Swapping side chains in a helical minibinder

The target is a DNA-binding helix-turn-helix protein, or possibly one domain of it, from an unclassified Veillonella.

Target sequence: MGTHLQSMESMPEYEEFCICLGRKIAWVRRCQGLSQKELSKRCGISPSYLAKIEGAKGSLGTSVQVLYLIAKTLQVDVATLVCHDEIDYQRVRMYKIKQRVMGYESNQLH

Starting binder: SETYELPGITLTLRREGNRLVVEIDAKGNADKSLVDKLRQLAKELKNVLKEIPDGGEFKKRSIDVAKDIMRESVEDARAAQ

Co-folded model of the target and the binder:
């Protein structure tokens, strides 16, 4: 097994990690056919909060407790959600392109 | 292939070999701004995919990611109705 230990300089910034985490949660949720409303209800969080976690605001992050509940509901290990590889970061790259091109309404920013 | 409908817009997504094919058919009643954005998004995602060498699992998985991004964009547009 080729194991690579990354230096602190190669670790993603926290915002990038949180976006990646949120995109991973959304991906796993959709693969199981669950809406944000259904997942949030089962986790005991608001749909608005789940949307922020999944990436609408990008940098929100979440508590360890909420992450545990999400993983349990999705029937995956917490590691599945927080361990990211090159395809997970490709997902972030393409998501950022989508956000830039599709945009939100201008009143959302000013 | 996958096909999605919006008012006046039909979007088709498929893989042909190592390429993502996005077909966007727009009728006269289509939201032109939305059509332009979807076409631009497809173009930019295809440009990212062109940078990836053919023949690897990474490119195949990246095409699936691009398809998911296009699908999510259509779903977001439907929700904004």

All structures and binding outcomes here are computed predictions, not measurements.

The binder's Leu45 and Ala66, on its first and second helices, both rest on the target's Met94, and Leu45 also touches Ile97. Would L45N/A66G be worth keeping? No, predicted binding declines steeply. No reliable bound arrangement emerges. Asparagine is polar and glycine helix-weakening, so either could spoil this hydrophobic contact.

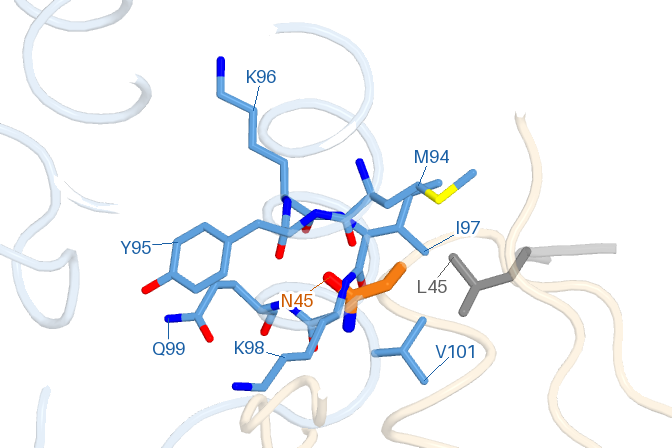
L45N overlaid on the earlier pose near Met94 and Ile97, with the old side chain gray, the new one orange and target residues blue. The close-ups each come from a single predicted structure, whose polar contacts are dashed; the text counts only contacts that most of the models share.

On the second helix, Phe58 covers the target's Glu86, Ile87 and Gln90, while Asp68 lies against its Trp27 and pairs with its Arg30. Is F58L/D68S predicted to bind more tightly than the running best, the starting design? No, less tightly. Leu58 misses Gln90, Ser68 finds no lasting partner, and the binder's Val48 leaves Met94. Lost packing and a lost salt bridge may both contribute.

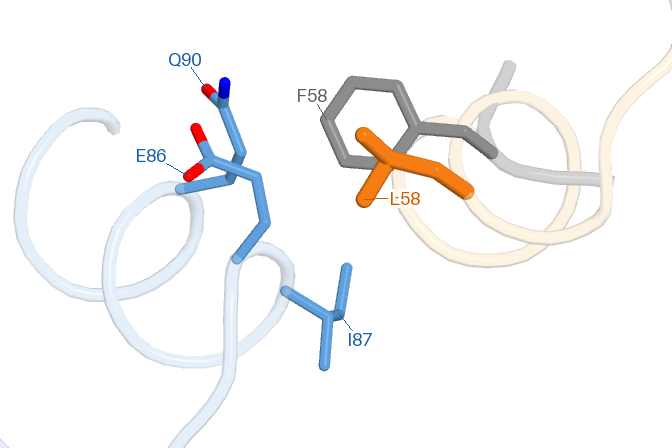
F58L beside the target's Glu86, Ile87 and Gln90.

Should F58L alone, replacing the ring over the target's Glu86, Ile87 and Gln90, be avoided? Yes, modelled binding drops. The same Gln90 and Met94 contacts disappear even with Asp68 intact. Leucine seems too small to cover this patch.

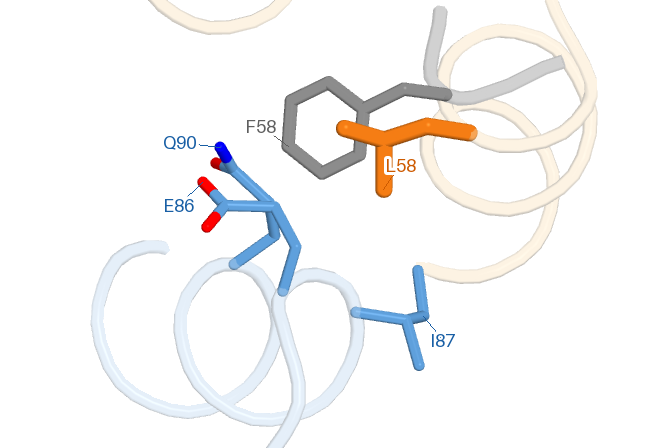
F58L alone, with the target's Glu86, Ile87 and Gln90.

The binder's Leu49 meets the target's Met94, and its Arg61 meets Ile87. Would adopting L49W/R61I pay off? No, binding is expected to decline. Trp49 only grazes Met94, and although Ile61 keeps Ile87, the binder's Val65 loses it. Tryptophan may fit poorly, but this trial cannot separate the swaps.

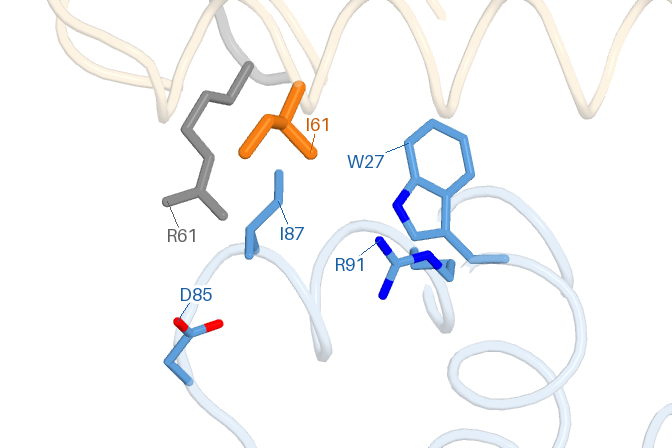
R61I near the target's Trp27, Ile87 and Arg91.

On the first helix, Leu41 nestles among the target's Ile97, Lys98 and Met102, while Glu44 touches Ile97 and pairs with Arg100. Does L41K/E44K bind more tightly in the model? No, far less tightly. The complex no longer has a dependable pose. Likely causes are a charge in a greasy site and a lysine facing arginine.

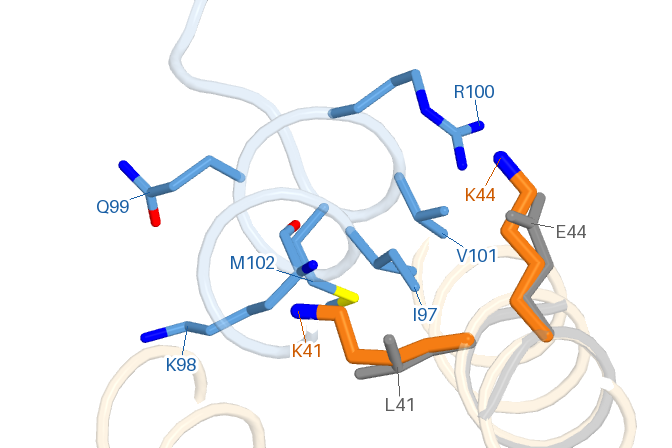
L41K/E44K overlaid on the earlier pose, near the target's Ile97, Lys98, Arg100 and Met102.

The binder's Leu34 just brushes the target's Met102. Should L34F be avoided? Not necessarily; it is predicted to be neutral. Phe34 settles against Met102 as the binder's Leu38 lets go, apparently trading one contact for another. The starting design remains the running best.

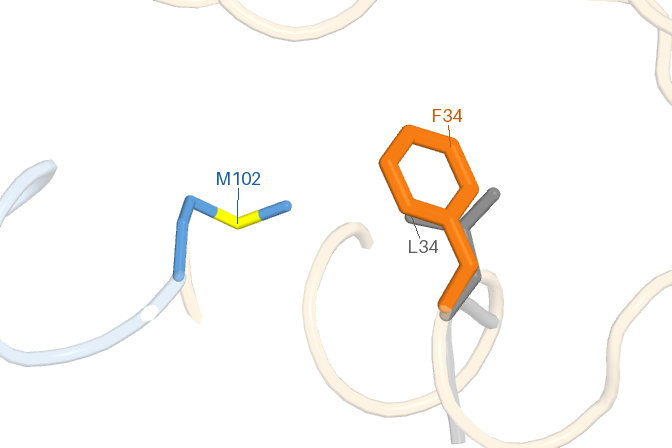
L34F beside the target's Met102.

The binder's Leu49 sits on the target's Met94, and its Glu72 forms salt bridges with Arg23, Arg30 and Lys98. Is L49M/E72K worth keeping? No, computed binding declines. Lys72 still lies along Lys98 but loses the bridges and brings positive charge near Arg30. Met49 hardly reaches Met94, and the binder's Val48 loses it. Charge reversal is a plausible culprit, though it is not isolated.

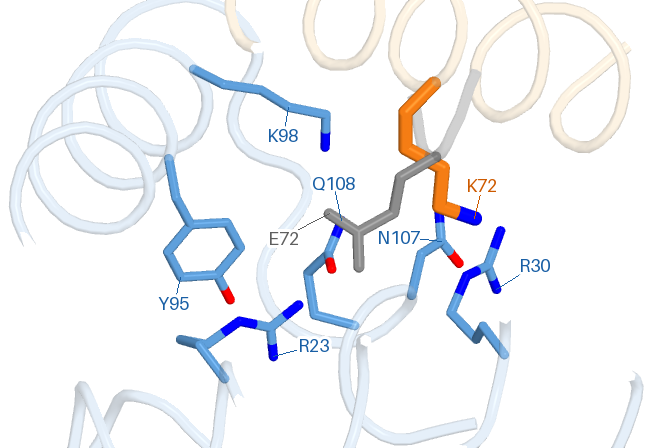
E72K among the target's Arg23, Arg30 and Lys98.

Arg61, on the second helix, leans on the target's Ile87. Is the R61Q variant expected to bind more tightly than the running best? Yes, more tightly, and it becomes the running best. Gln61 touches the same residue, so the contacts do not explain the gain. Shedding positive charge near an arginine-rich target surface may help.

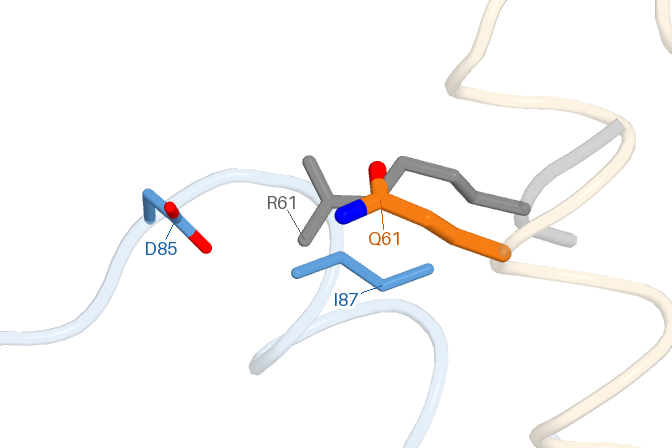
R61Q near the target's Asp85 and Ile87.

The binder's Asp76 forms a salt bridge with the target's Lys98. Should D76W be avoided? Yes, predicted binding drops. Trp76 instead packs against and hydrogen-bonds to the target's Glu105, which apparently does not repay the lost charge pair.

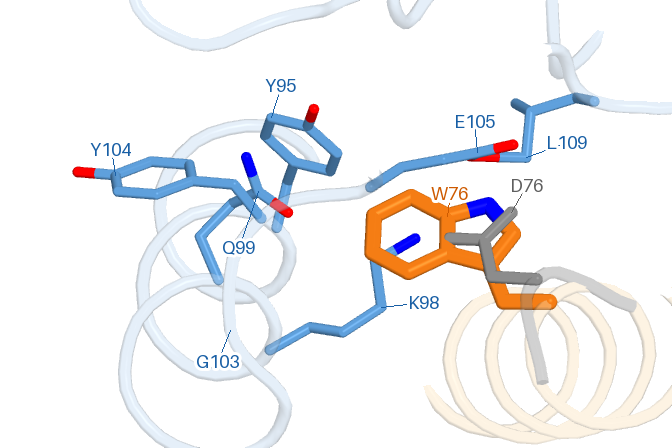
D76W near the target's Lys98 and Glu105.

The binder's Phe58 spans the target's Glu86, Ile87 and Gln90, with Gln61 also on Ile87. Would F58D/Q61D be worth adopting? No, modelled binding falls sharply. Asp58 retains only Ile87, and Asp61 merely skims the target's Trp27 and Arg91. The binder's Leu45, Val65 and Asp68 also lose packing contacts. Short acids probably make poor cover for a hydrophobic isoleucine, especially beside the acidic Glu86.

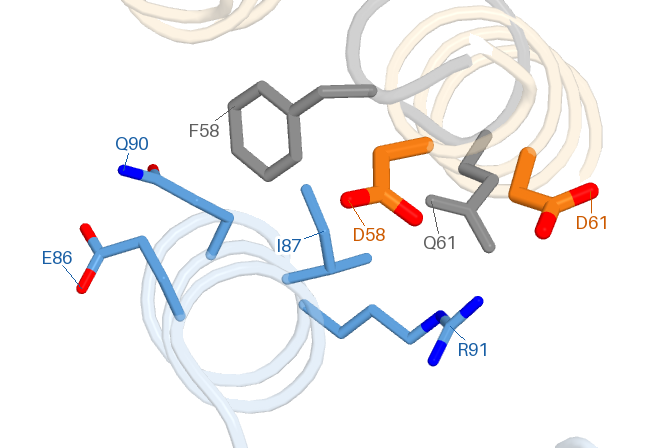
F58D/Q61D with the target's Glu86, Ile87, Gln90 and Arg91.

The binder's Leu49 contacts the target's Met94, and its Gln61 contacts Ile87. Does L49F/Q61E give tighter predicted binding? No, looser. Glu61 keeps Ile87, but Phe49 scarcely meets Met94, and the binder's Glu51 loses its bridge to Arg93. All three replacements of Leu49 loosen the Met94 contact, suggesting that leucine's shape suits it, although each comes with another swap.

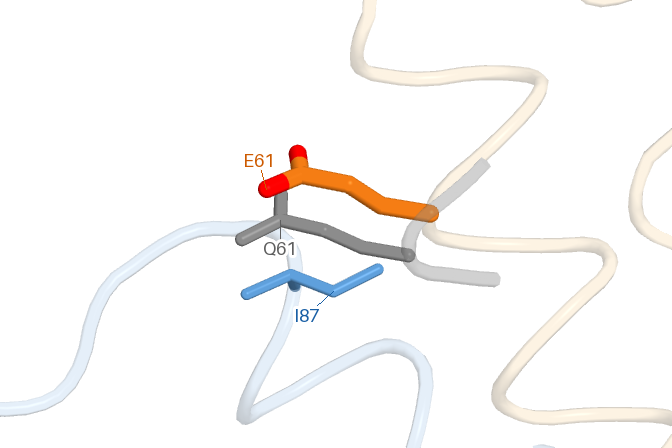
Q61E beside the target's Ile87.

Should L41Q, which changes the binder's leucine lying among the target's Ile97, Lys98 and Met102, be avoided? Yes, computed binding drops severely. No trustworthy pose is found. Since even an uncharged polar residue does this unaided, the position probably needs a hydrophobic side chain.

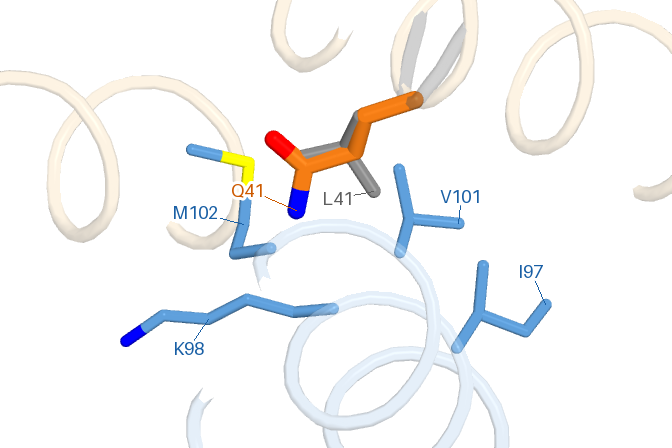
L41Q overlaid on the earlier pose, near the target's Ile97, Lys98 and Met102.

On the second helix, Asp64 grazes the target's Trp27, and Ile69 packs against its Met94, Tyr95 and Lys98. Is D64E/I69A worth keeping? Not especially; predicted binding barely changes, and the running best stays. Glu64 has no steady partner and Ala69 only brushes Lys98. The binder's Ser73 now meets Lys98, which may compensate, but the contacts do not fully explain this tolerance.

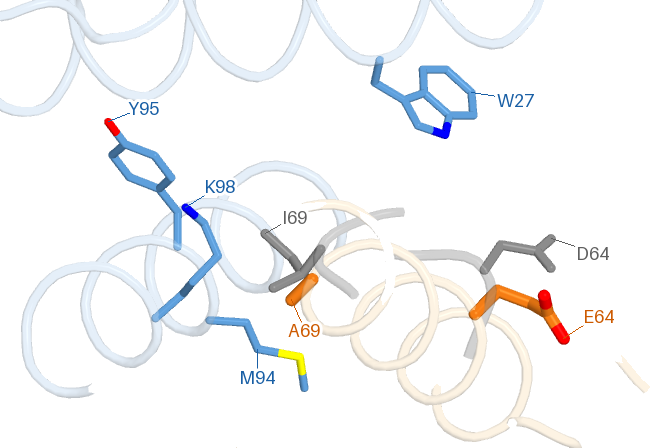
D64E/I69A with the target's Trp27, Met94, Tyr95 and Lys98.

The binder's Val48 rests on the target's Arg93 and Met94, while its Ser62 lightly touches Ile87, Gln90 and Met94. Is V48F/S62A modelled to bind more tightly? No, less tightly. Phe48 additionally reaches Gln90 and Ile97, while Ala62 slips off Gln90. Elsewhere on the first helix, Glu44 loses Ile97, Leu49 loses Met94 and Glu51 loses its Arg93 bridge. The ring may crowd out its neighbors, though S62A could share the blame.

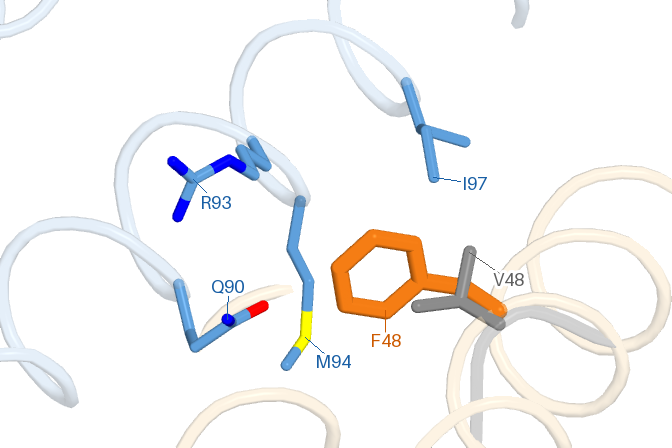
V48F with the target's Gln90, Arg93, Met94 and Ile97, the old binder overlaid on the new pose.

The binder's Glu72 pairs with the target's Arg23, Arg30 and Lys98 and also lies along the latter two. Should E72D be avoided? Yes, binding is expected to drop. Asp72 keeps the salt bridges but loses the packing, suggesting that glutamate's extra length matters alongside its charge.

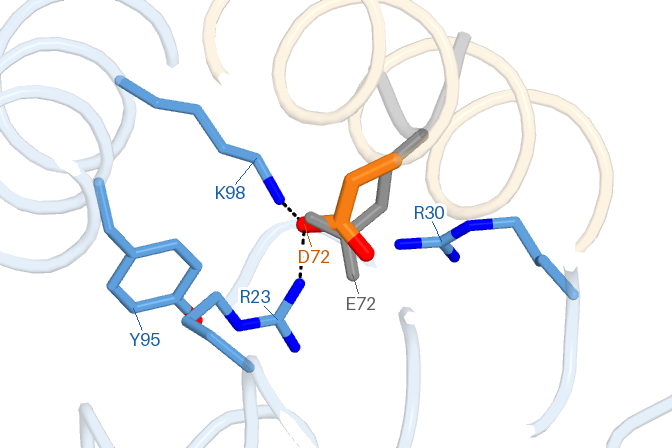
E72D among the target's Arg23, Arg30 and Lys98.

The binder's Asp64 skims the target's Trp27, and its Ser73 skims Lys98 and Met102. Would D64E/S73T be worth keeping? Yes, predicted binding improves, and both swaps join R61Q in the running best. Glu64 still only grazes Trp27, while Thr73 packs against Met102. The binder's Leu41 gives up Met102, and Glu72 stops packing against Lys98. Threonine's added methyl and glutamate's greater helix preference could each help, but neither swap is tested alone.

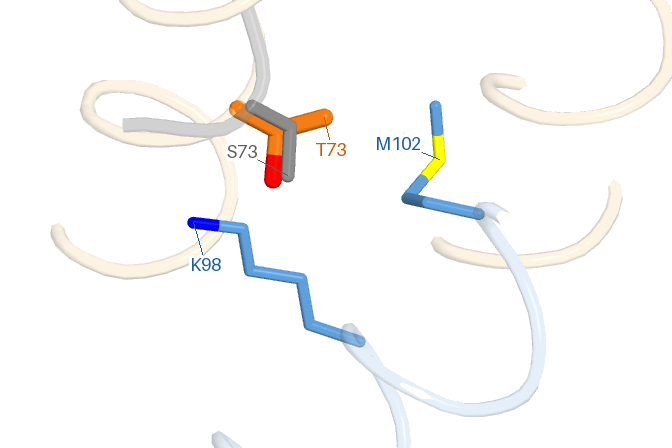
S73T beside the target's Lys98 and Met102.

The binder's Glu51 pairs with the target's Arg93, and its Ser62 now hydrogen-bonds to Gln90. Is E51I/S62R predicted to bind more tightly? No, much less tightly. Ile51 has no stable contact. Arg62 bridges to Glu86 and lies over Ile87 and Gln90, but the binder's Phe58 loses Glu86 and Ile87, and Val48 loses Met94. Arginine may displace the ring, compounding the loss of the Arg93 bridge.

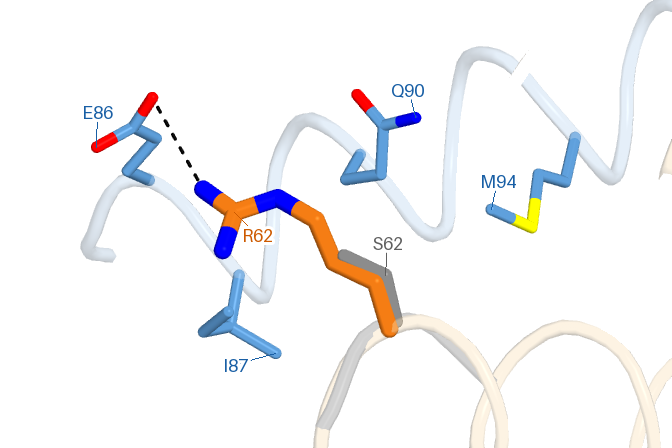
S62R with the target's Glu86, Ile87, Gln90 and Met94.

The best design overall is R61Q/D64E/S73T, with a confidently modelled interface and better predicted binding than the start.

Final binder: SETYELPGITLTLRREGNRLVVEIDAKGNADKSLVDKLRQLAKELKNVLKEIPDGGEFKKQSIEVAKDIMRETVEDARAAQ

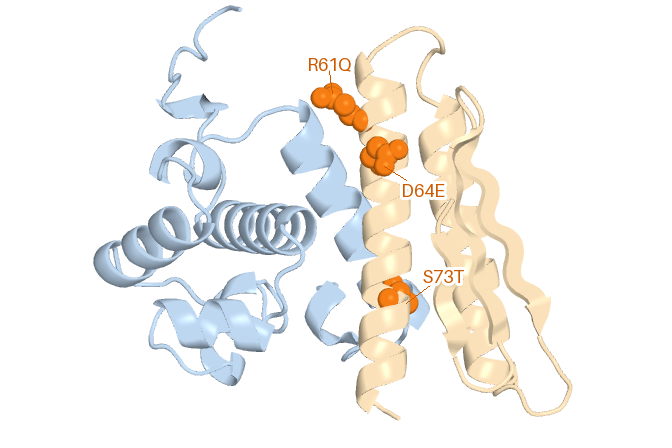
The final complex, with the target pale blue, the binder pale orange and the changed side chains as orange spheres.

The predictions favor two binder helices covering the target's Ile87, Met94, Ile97 and Met102 with well-fitted hydrophobic side chains. On the binder, single swaps support leucine at 41 and phenylalanine at 58, while paired swaps suggest retaining Leu45, Val48, Leu49 and Ala66. Position 61 favors neutral glutamine over arginine. Threonine at 73 is favored together with glutamate at 64, small Ser62 leaves room for Phe58, and positions 34 and 69 appear more forgiving.

Around this core, the predictions favor binder acids facing the target's positive charges: Glu44 with Arg100, Glu51 with Arg93, Asp68 with Arg30, Asp76 with Lys98, and full-length Glu72 with Arg23, Arg30 and Lys98. They disfavor removing or reversing these charges, putting polar residues at 41 or 58, and adding bulk that wins new contacts at the expense of established ones.